# Mutations in a minibinder against HU-beta

The binder covered a broad, largely hydrophobic surface of the DNA-binding protein HU-beta from Betaproteobacteria. That surface ran from the N-terminal helices, across a phenylalanine-rich sheet, to the short C-terminal helix, with charged residues around its margins. All structures and binding outcomes here were computed, and none came from a measurement.

Target sequence: MNKTDLIDHVAAQTDMSKAAAGRAIDALIDGIKDALCDGGSVTLVGFGTFLVGKRSSRNGRNPRTGAAITIEGGKVAKFKPGKALKDALN

Starting binder, 70 residues with three helices: SELERVFRRQDISPEDRREALRAAPVVFRASRPVMARIIRRHGVKADDPGGEVPAPVLAEFLRFLAGESQ

Folding the sequences together gives this model.
């Protein structure tokens, strides 16, 4: 299934145009990204939770010099599957 | 709902917000098999403690929704 198939399905199930379904999917993507950028979370029943985690600082190497460096940690987007999705994985 | 709170803070029209909220359950229910496939491809076990999937899984799923699957 690709985005076109998803748009067709959403339009049929919600009785909205394909153009409106496409805009709705784009708005959902932006909404999730904005919530995560703000440090929040989004829980979608039957799917899972989008949330922000922390990535620990780690050691690495400068690719030009080979010298050891510390690579600073930061925020990372994470996802926790809900029950229905976990069941689909088994 | 959490999405409703997020959309209220965005500069999005009330009509577009309503349509996005109407579509959300359908979008994510239909996308469940796609997300399951992505999770399996990355070798993540469904019963792992903590239950979180790595960032590349999330990035790939968001690219699918955007129509940018590679």
């Amino acid at each position: 299934m690709n985005k076109t198939d998803l748009i067709d399905h959403v339009a049929a199930q919600t009785d909205m145009s394909k153009a409106a379904a496409g805009r709705a999917i784009d708005a959902l993507i932006d909404g999730i990204k904005d919530a995560l950028c703000d440090g929040g979370s989004v829980t979608l029943v039957g799917f899972g939770t989008f949330l922000v985690g922390k990535r620990s600082s780690r050691n690495g190497r400068n690719p030009r010099t080979g010298a050891a460096i510390t690579i600073e940690g930061g925020k990372v987007a994470k996802f926790k599957p809900g029950k229905a999705l976990k069941d689909a994985l088994n | 709902s959490e999405l409703e709170r997020v959309f209220r803070r965005q500069d999005i029209s009330p009509e577009d917000r309503r349509e996005a909220l109407r579509a959300a359950p359908v979008v994510f229910r239909a996308s469940r098999p796609v997300m399951a496939r992505i999770i399996r491809r990355h070798g993540v076990k469904a019963d792992d403690p903590g239950g979180e999937v790595p960032a590349p899984v999330l990035a790939e799923f968001l690219r699918f929704l955007a129509g940018e699957s590679q």

Each candidate was made from, and compared with, the working design, meaning the best one up to that point.

1. Predicted affinity for the Arg32→Lys candidate stayed about the same. In the binder's second helix, the arginine had hydrogen-bonded to the backbone of target Gly46 and lain against Ala84 and Leu85. Lysine kept the positive charge but only the Leu85 contact, suggesting that the hydrogen bond contributed little. The working design was unchanged.

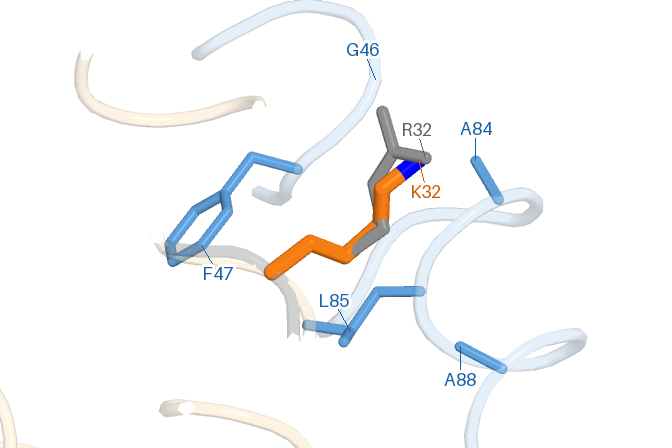
Arg32→Lys, with the old side chain in gray, the new one in orange, and target residues including Gly46, Ala84 and Leu85 in blue. Throughout, dashed lines are the polar contacts of just the one model drawn; the text counts only contacts that most of the models share.

2. Here Ala24→Asp/Phe61→Asp lowered predicted binding sharply, and the pair was dropped. Binder Ala24, in the second helix, had rested on target Leu28, and Phe61, in the third, on target Phe47 and Phe50. The candidate could not be placed reliably, so its contacts were unknown. Burying carboxylates against such greasy side chains was probably costly, though neither mutation could be blamed alone.

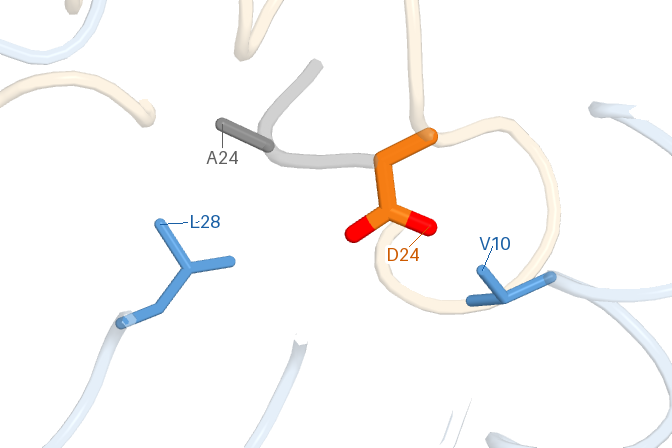
Ala24→Asp beside target Val10 and Leu28, with the candidate laid onto the earlier design's pose.

3. With Glu2→Ala, the candidate ranked alongside the working design in predicted binding and was not kept. Near the binder's N-terminus, the glutamate had touched target Val42 and hydrogen-bonded to the Thr43 backbone. Alanine only grazed target Ser41 and Val42, while binder Arg40 gained a hydrogen bond to the backbone of target Leu89. The glutamate appeared dispensable.

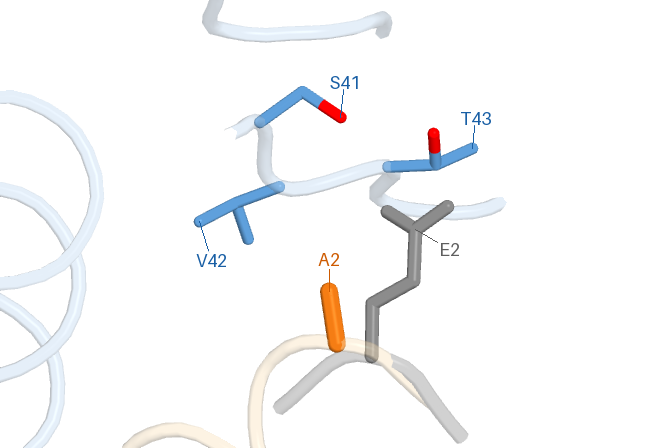
Glu2→Ala with target Ser41, Val42 and Thr43.

4. For the Arg9→Tyr candidate, computed affinity held steady, and arginine stayed. This residue in the binder's first helix had only brushed target Asp38, and tyrosine found no lasting partner, so there was apparently little to lose.

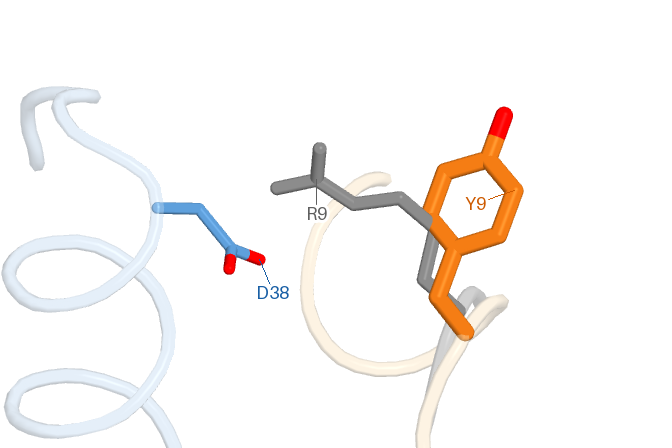
Arg9→Tyr with target Asp38.

5. Carrying Ile12→Leu/Phe61→Ser, the candidate was predicted to bind worse than the working design and was set aside. Leucine, in the loop after the binder's first helix, made firmer contact with target Ala27, but serine gave up the phenylalanine's packing against target Phe47 and Phe50. Contacts along the first helix also shifted. Losing the aromatic ring seemed the likelier cause, although the mutations were not separated.

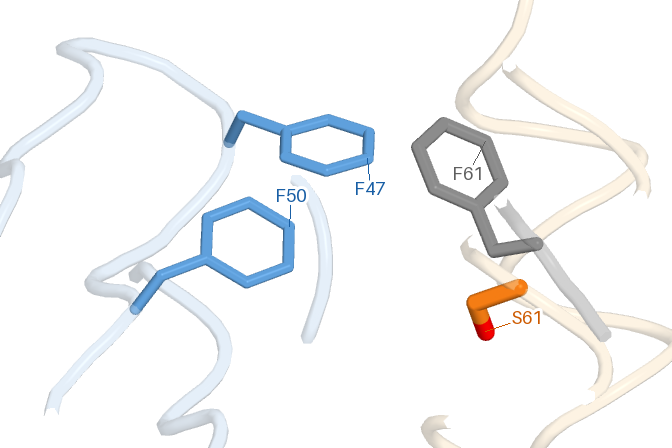
Phe61→Ser with target Phe47 and Phe50.

6. After Glu52→Tyr, affinity was expected to stay put. In the loop before the binder's third helix, a salt bridge to target Lys78 gave way to packing against Leu51, Lys78 and Lys80. An aromatic ring can lie along the aliphatic stems of lysines, which may have offset the lost charge pair. The working design kept its glutamate.

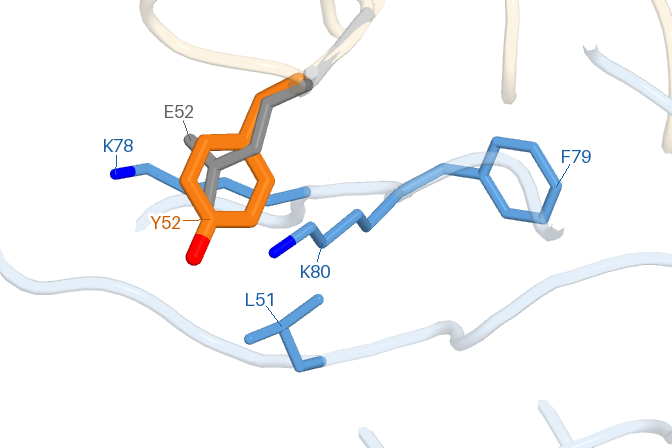
Glu52→Tyr with target Leu51, Lys78, Phe79 and Lys80.

7. Predicted affinity for the Glu2→Asn candidate went up, and it became the working design. Asparagine preserved the contacts with target Val42 and Thr43, and added a hydrogen bond to the Ser41 backbone and a main-chain pairing with Thr43. Elsewhere, binder Phe28 reached target Leu28, while binder Val27 left target Val10. Since alanine had removed the charge without benefit, the gain plausibly came from the short amide fitting the edge of this target strand.

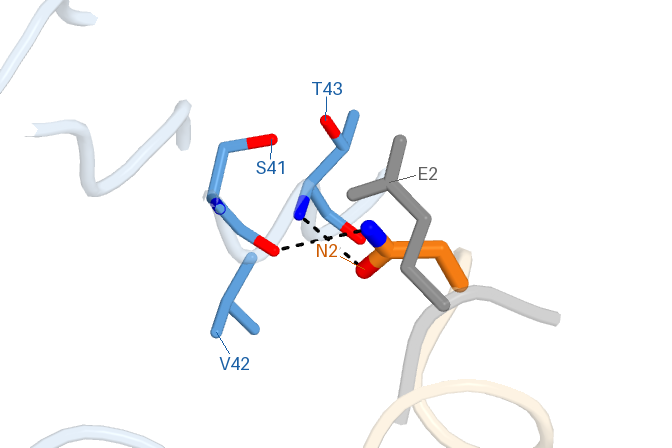
Glu2→Asn with target Ser41, Val42 and Thr43.

8. Here Ala20→Leu/Leu65→Tyr lowered modelled binding and was not carried forward. In the binder's second helix, residue 20 moved from target Leu28 to target Ala24 and Ala27. In the third, tyrosine kept the contact with target Ile29 and added Leu6, Ile25 and a main-chain hydrogen bond to Lys3. Among other shifts, binder Leu3 lost target Leu28 and Val42. The bulkier pair may have made its new contacts at the expense of the first helix's fit.

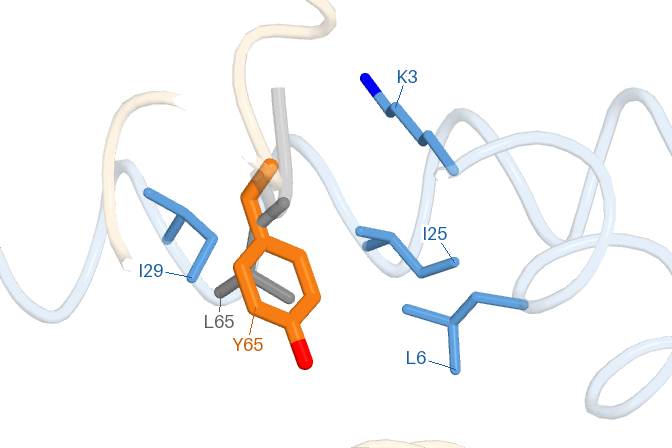
Leu65→Tyr with target Lys3, Leu6, Ile25 and Ile29.

9. With Leu58→Val, the candidate ranked above the working design in predicted binding and replaced it. Leucine, in the binder's third helix, had lain against target Phe50 and Ala77, whereas valine met Phe50, Lys78 and Phe79. Binder Ala55 gained a backbone-to-backbone hydrogen bond with target Ala77, and binder Met35 reached target Phe50. The smaller side chain probably let the helix settle closer to the sheet.

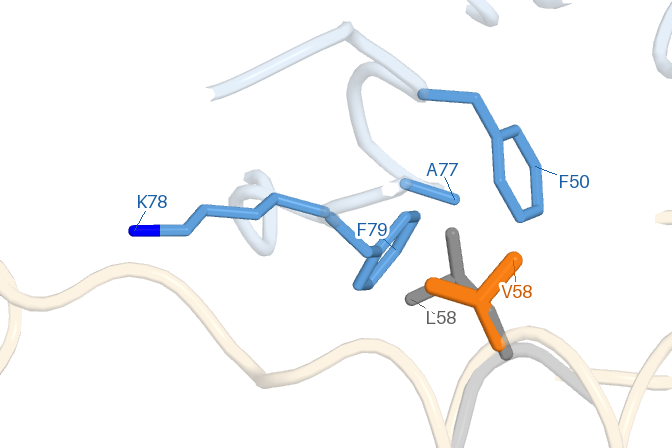
Leu58→Val with target Phe50, Ala77, Lys78 and Phe79.

10. For the Val6→Ile candidate, predicted affinity held steady, so valine remained. In the binder's first helix, isoleucine still covered target Gly31 and Ala35 and extended to Val42. However, binder Asn2 lost its contact with that valine and its main-chain pairing with target Thr43, and binder Ser1 lost a hydrogen bond to the same threonine. With a new salt bridge from binder Asp16 to target Arg23, gains and losses may have cancelled.

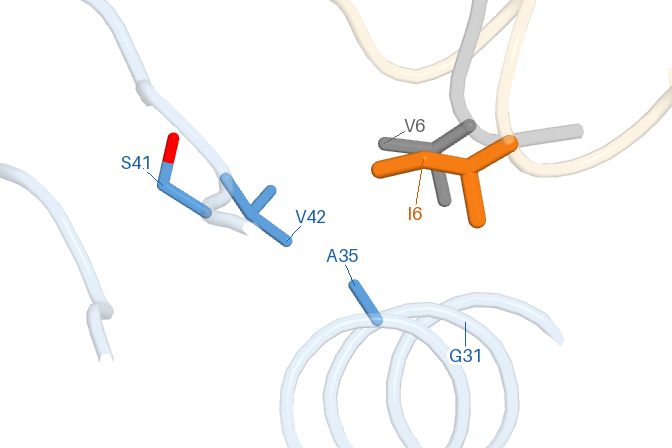
Val6→Ile with target Gly31, Ala35, Ser41 and Val42.

11. Carrying Leu3→Val/Met35→Ile, the candidate was computed to bind worse and was discarded. Leu3, in the binder's first helix, had spanned target Leu28, Val42 and Leu44, but valine reached only Leu44. In the second helix, isoleucine kept methionine's contacts with target Phe47, Phe79 and Leu85 but lost Phe50. Both replacements were shorter and β-branched, so either could have left hydrophobic space unfilled.

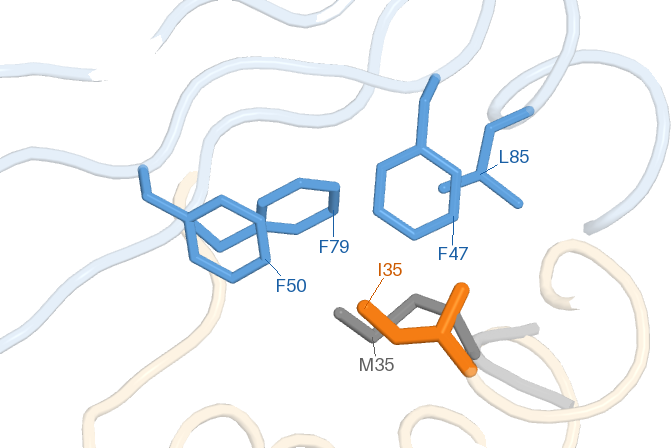
Met35→Ile with target Phe47, Phe50, Phe79 and Leu85.

12. After Ser31→Met/Ala66→Val, affinity was expected to decrease, and the working design stood. Both original residues had only skimmed the target. Methionine, in the binder's second helix, now leaned on target Met1 and Leu6, while valine, in the third, met target Ile29 and made a main-chain hydrogen bond to Lys3. Yet binder Leu62 lost target Lys33, and binder Phe64 lost target Asn2 and Leu6, as though the added bulk had displaced the third helix.

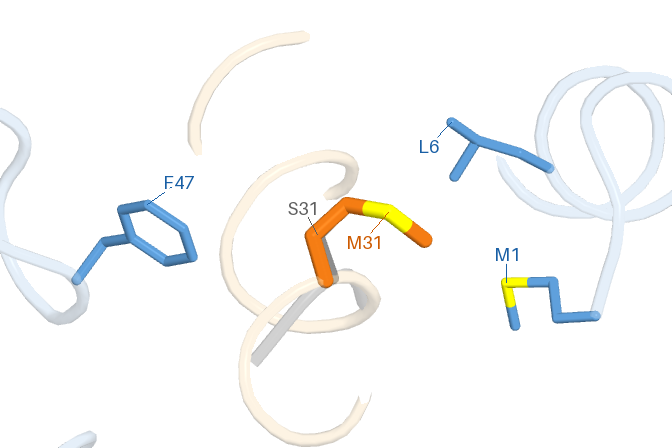
Ser31→Met with target Met1, Leu6 and Phe47.

13. Predicted affinity for the Asp48→Glu/Gly51→Ala candidate went up, and both mutations were carried forward. They lay in the loop between the binder's second and third helices. Glutamate just reached target Lys86, where aspartate had made no stable contact, and alanine grazed target Phe79 and Lys80 as well as the Pro81 that glycine had brushed. Binder Glu52 shifted its packing from target Lys78 to Lys80. These marginal contacts did not explain the gain, though replacing glycine might have stiffened the loop.

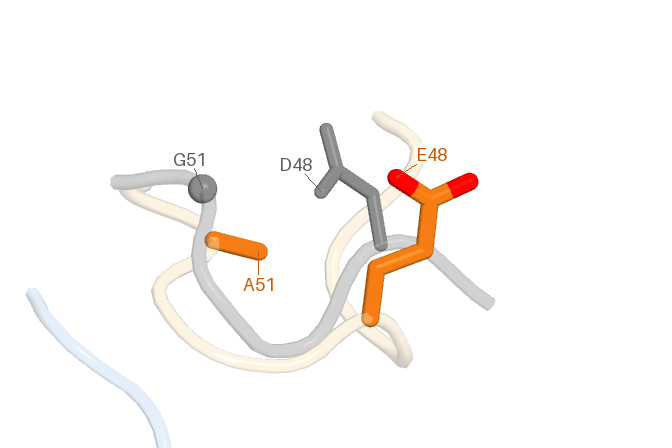
Asp48→Glu/Gly51→Ala, with no target residue close enough to be drawn.

14. Here Glu48→Gln kept modelled binding steady, and glutamate was retained. The light touch on target Lys86 became a main-chain hydrogen bond, while binder Val6 lost target Ala35. A negative charge at this loop position seemed unnecessary.

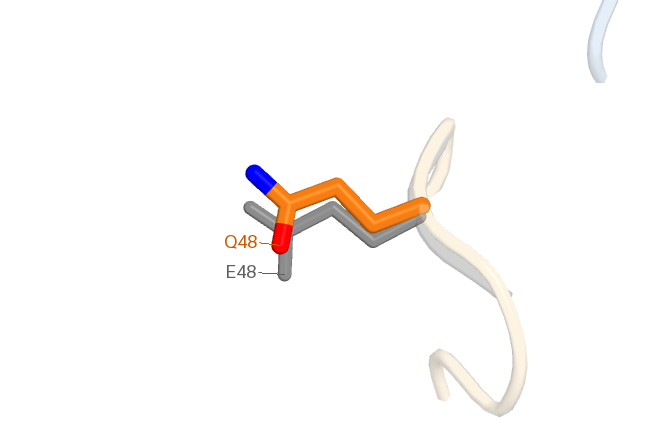
Glu48→Gln, with no target residue close enough to be drawn.

15. With Arg9→Tyr/Ala66→Thr, the candidate ranked below the working design in predicted binding and was dropped. Binder Arg9 by now formed a salt bridge with target Asp38, and tyrosine offered nothing lasting in its place. Threonine exchanged alanine's main-chain hydrogen bond to target Lys3 for contact with Ile29. Arg9→Tyr had been neutral earlier, but with no salt bridge at stake, so either mutation could have contributed.

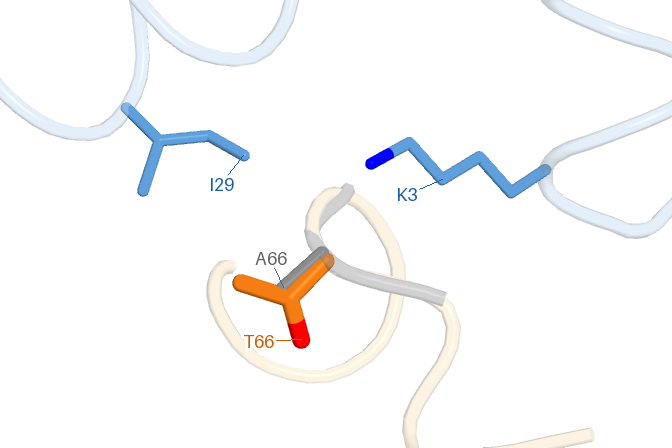
Ala66→Thr with target Lys3 and Ile29.

16. For the Val27→Ser/Phe61→Leu candidate, computed affinity declined steeply, and neither mutation was kept. Val27, in the binder's second helix, had sat against target Leu28, and binder Phe61 against target Phe47 and Phe50. No trustworthy model of the new complex emerged. A hydroxyl facing a nonpolar patch, together with the loss of an aromatic ring, may have undermined two parts of the interface at once.

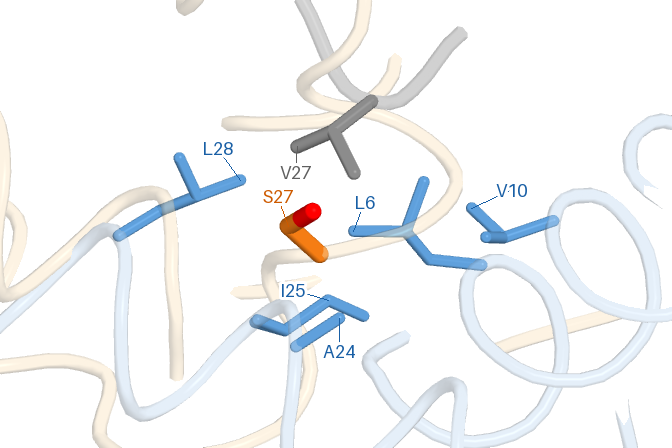
Val27→Ser near target Leu6, Val10, Ile25 and Leu28, with the candidate laid onto the earlier design's pose.

The best design overall was candidate 13, which carried Glu2→Asn/Asp48→Glu/Gly51→Ala/Leu58→Val. It was predicted to bind far better than the start, and its interface was modelled with confidence.

Final sequence: SNLERVFRRQDISPEDRREALRAAPVVFRASRPVMARIIRRHGVKADEPGAEVPAPVVAEFLRFLAGESQ

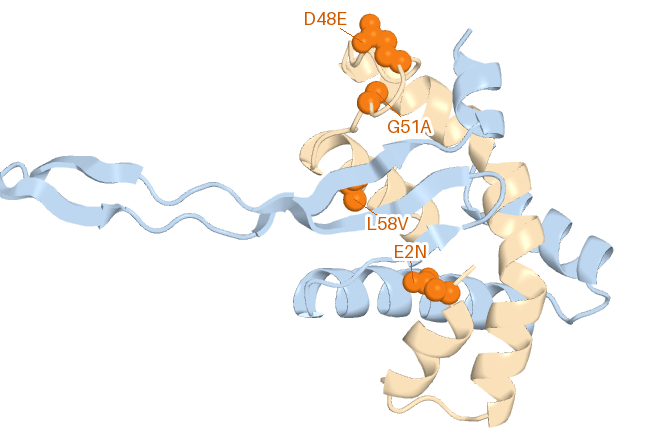
The final complex, with the target in pale blue, the binder in pale orange, and side chains that differ from the start as orange spheres.

The predictions favored a closely fitted hydrophobic face. Binder Phe28, Met35, Val58 and Phe61 covered the phenylalanines of the target's sheet, while binder Leu3, Phe7, Ala20, Ala24 and Val27 gathered around target Leu28. Valine was preferred to leucine at binder position 58. Every candidate lacking Phe61 fared worse, though each also carried a second mutation.

At the margins, the predictions favored hydrogen bonds to the target's backbone, with asparagine at binder position 2 engaging target Ser41 and Thr43, and binder Val53 and Ala55 pairing with target Phe79 and Ala77. Alanine at binder position 51 was favored in combination with glutamate or glutamine at 48, while positions 32 and 52 tolerated the substitutions tried. The changes to avoid, all inferred from paired mutations, were polar residues at binder positions 24, 27 and 61, shorter side chains at 3 and 35, extra bulk at 20, 31, 65 and 66, and possibly the loss of Arg9 once it paired with target Asp38.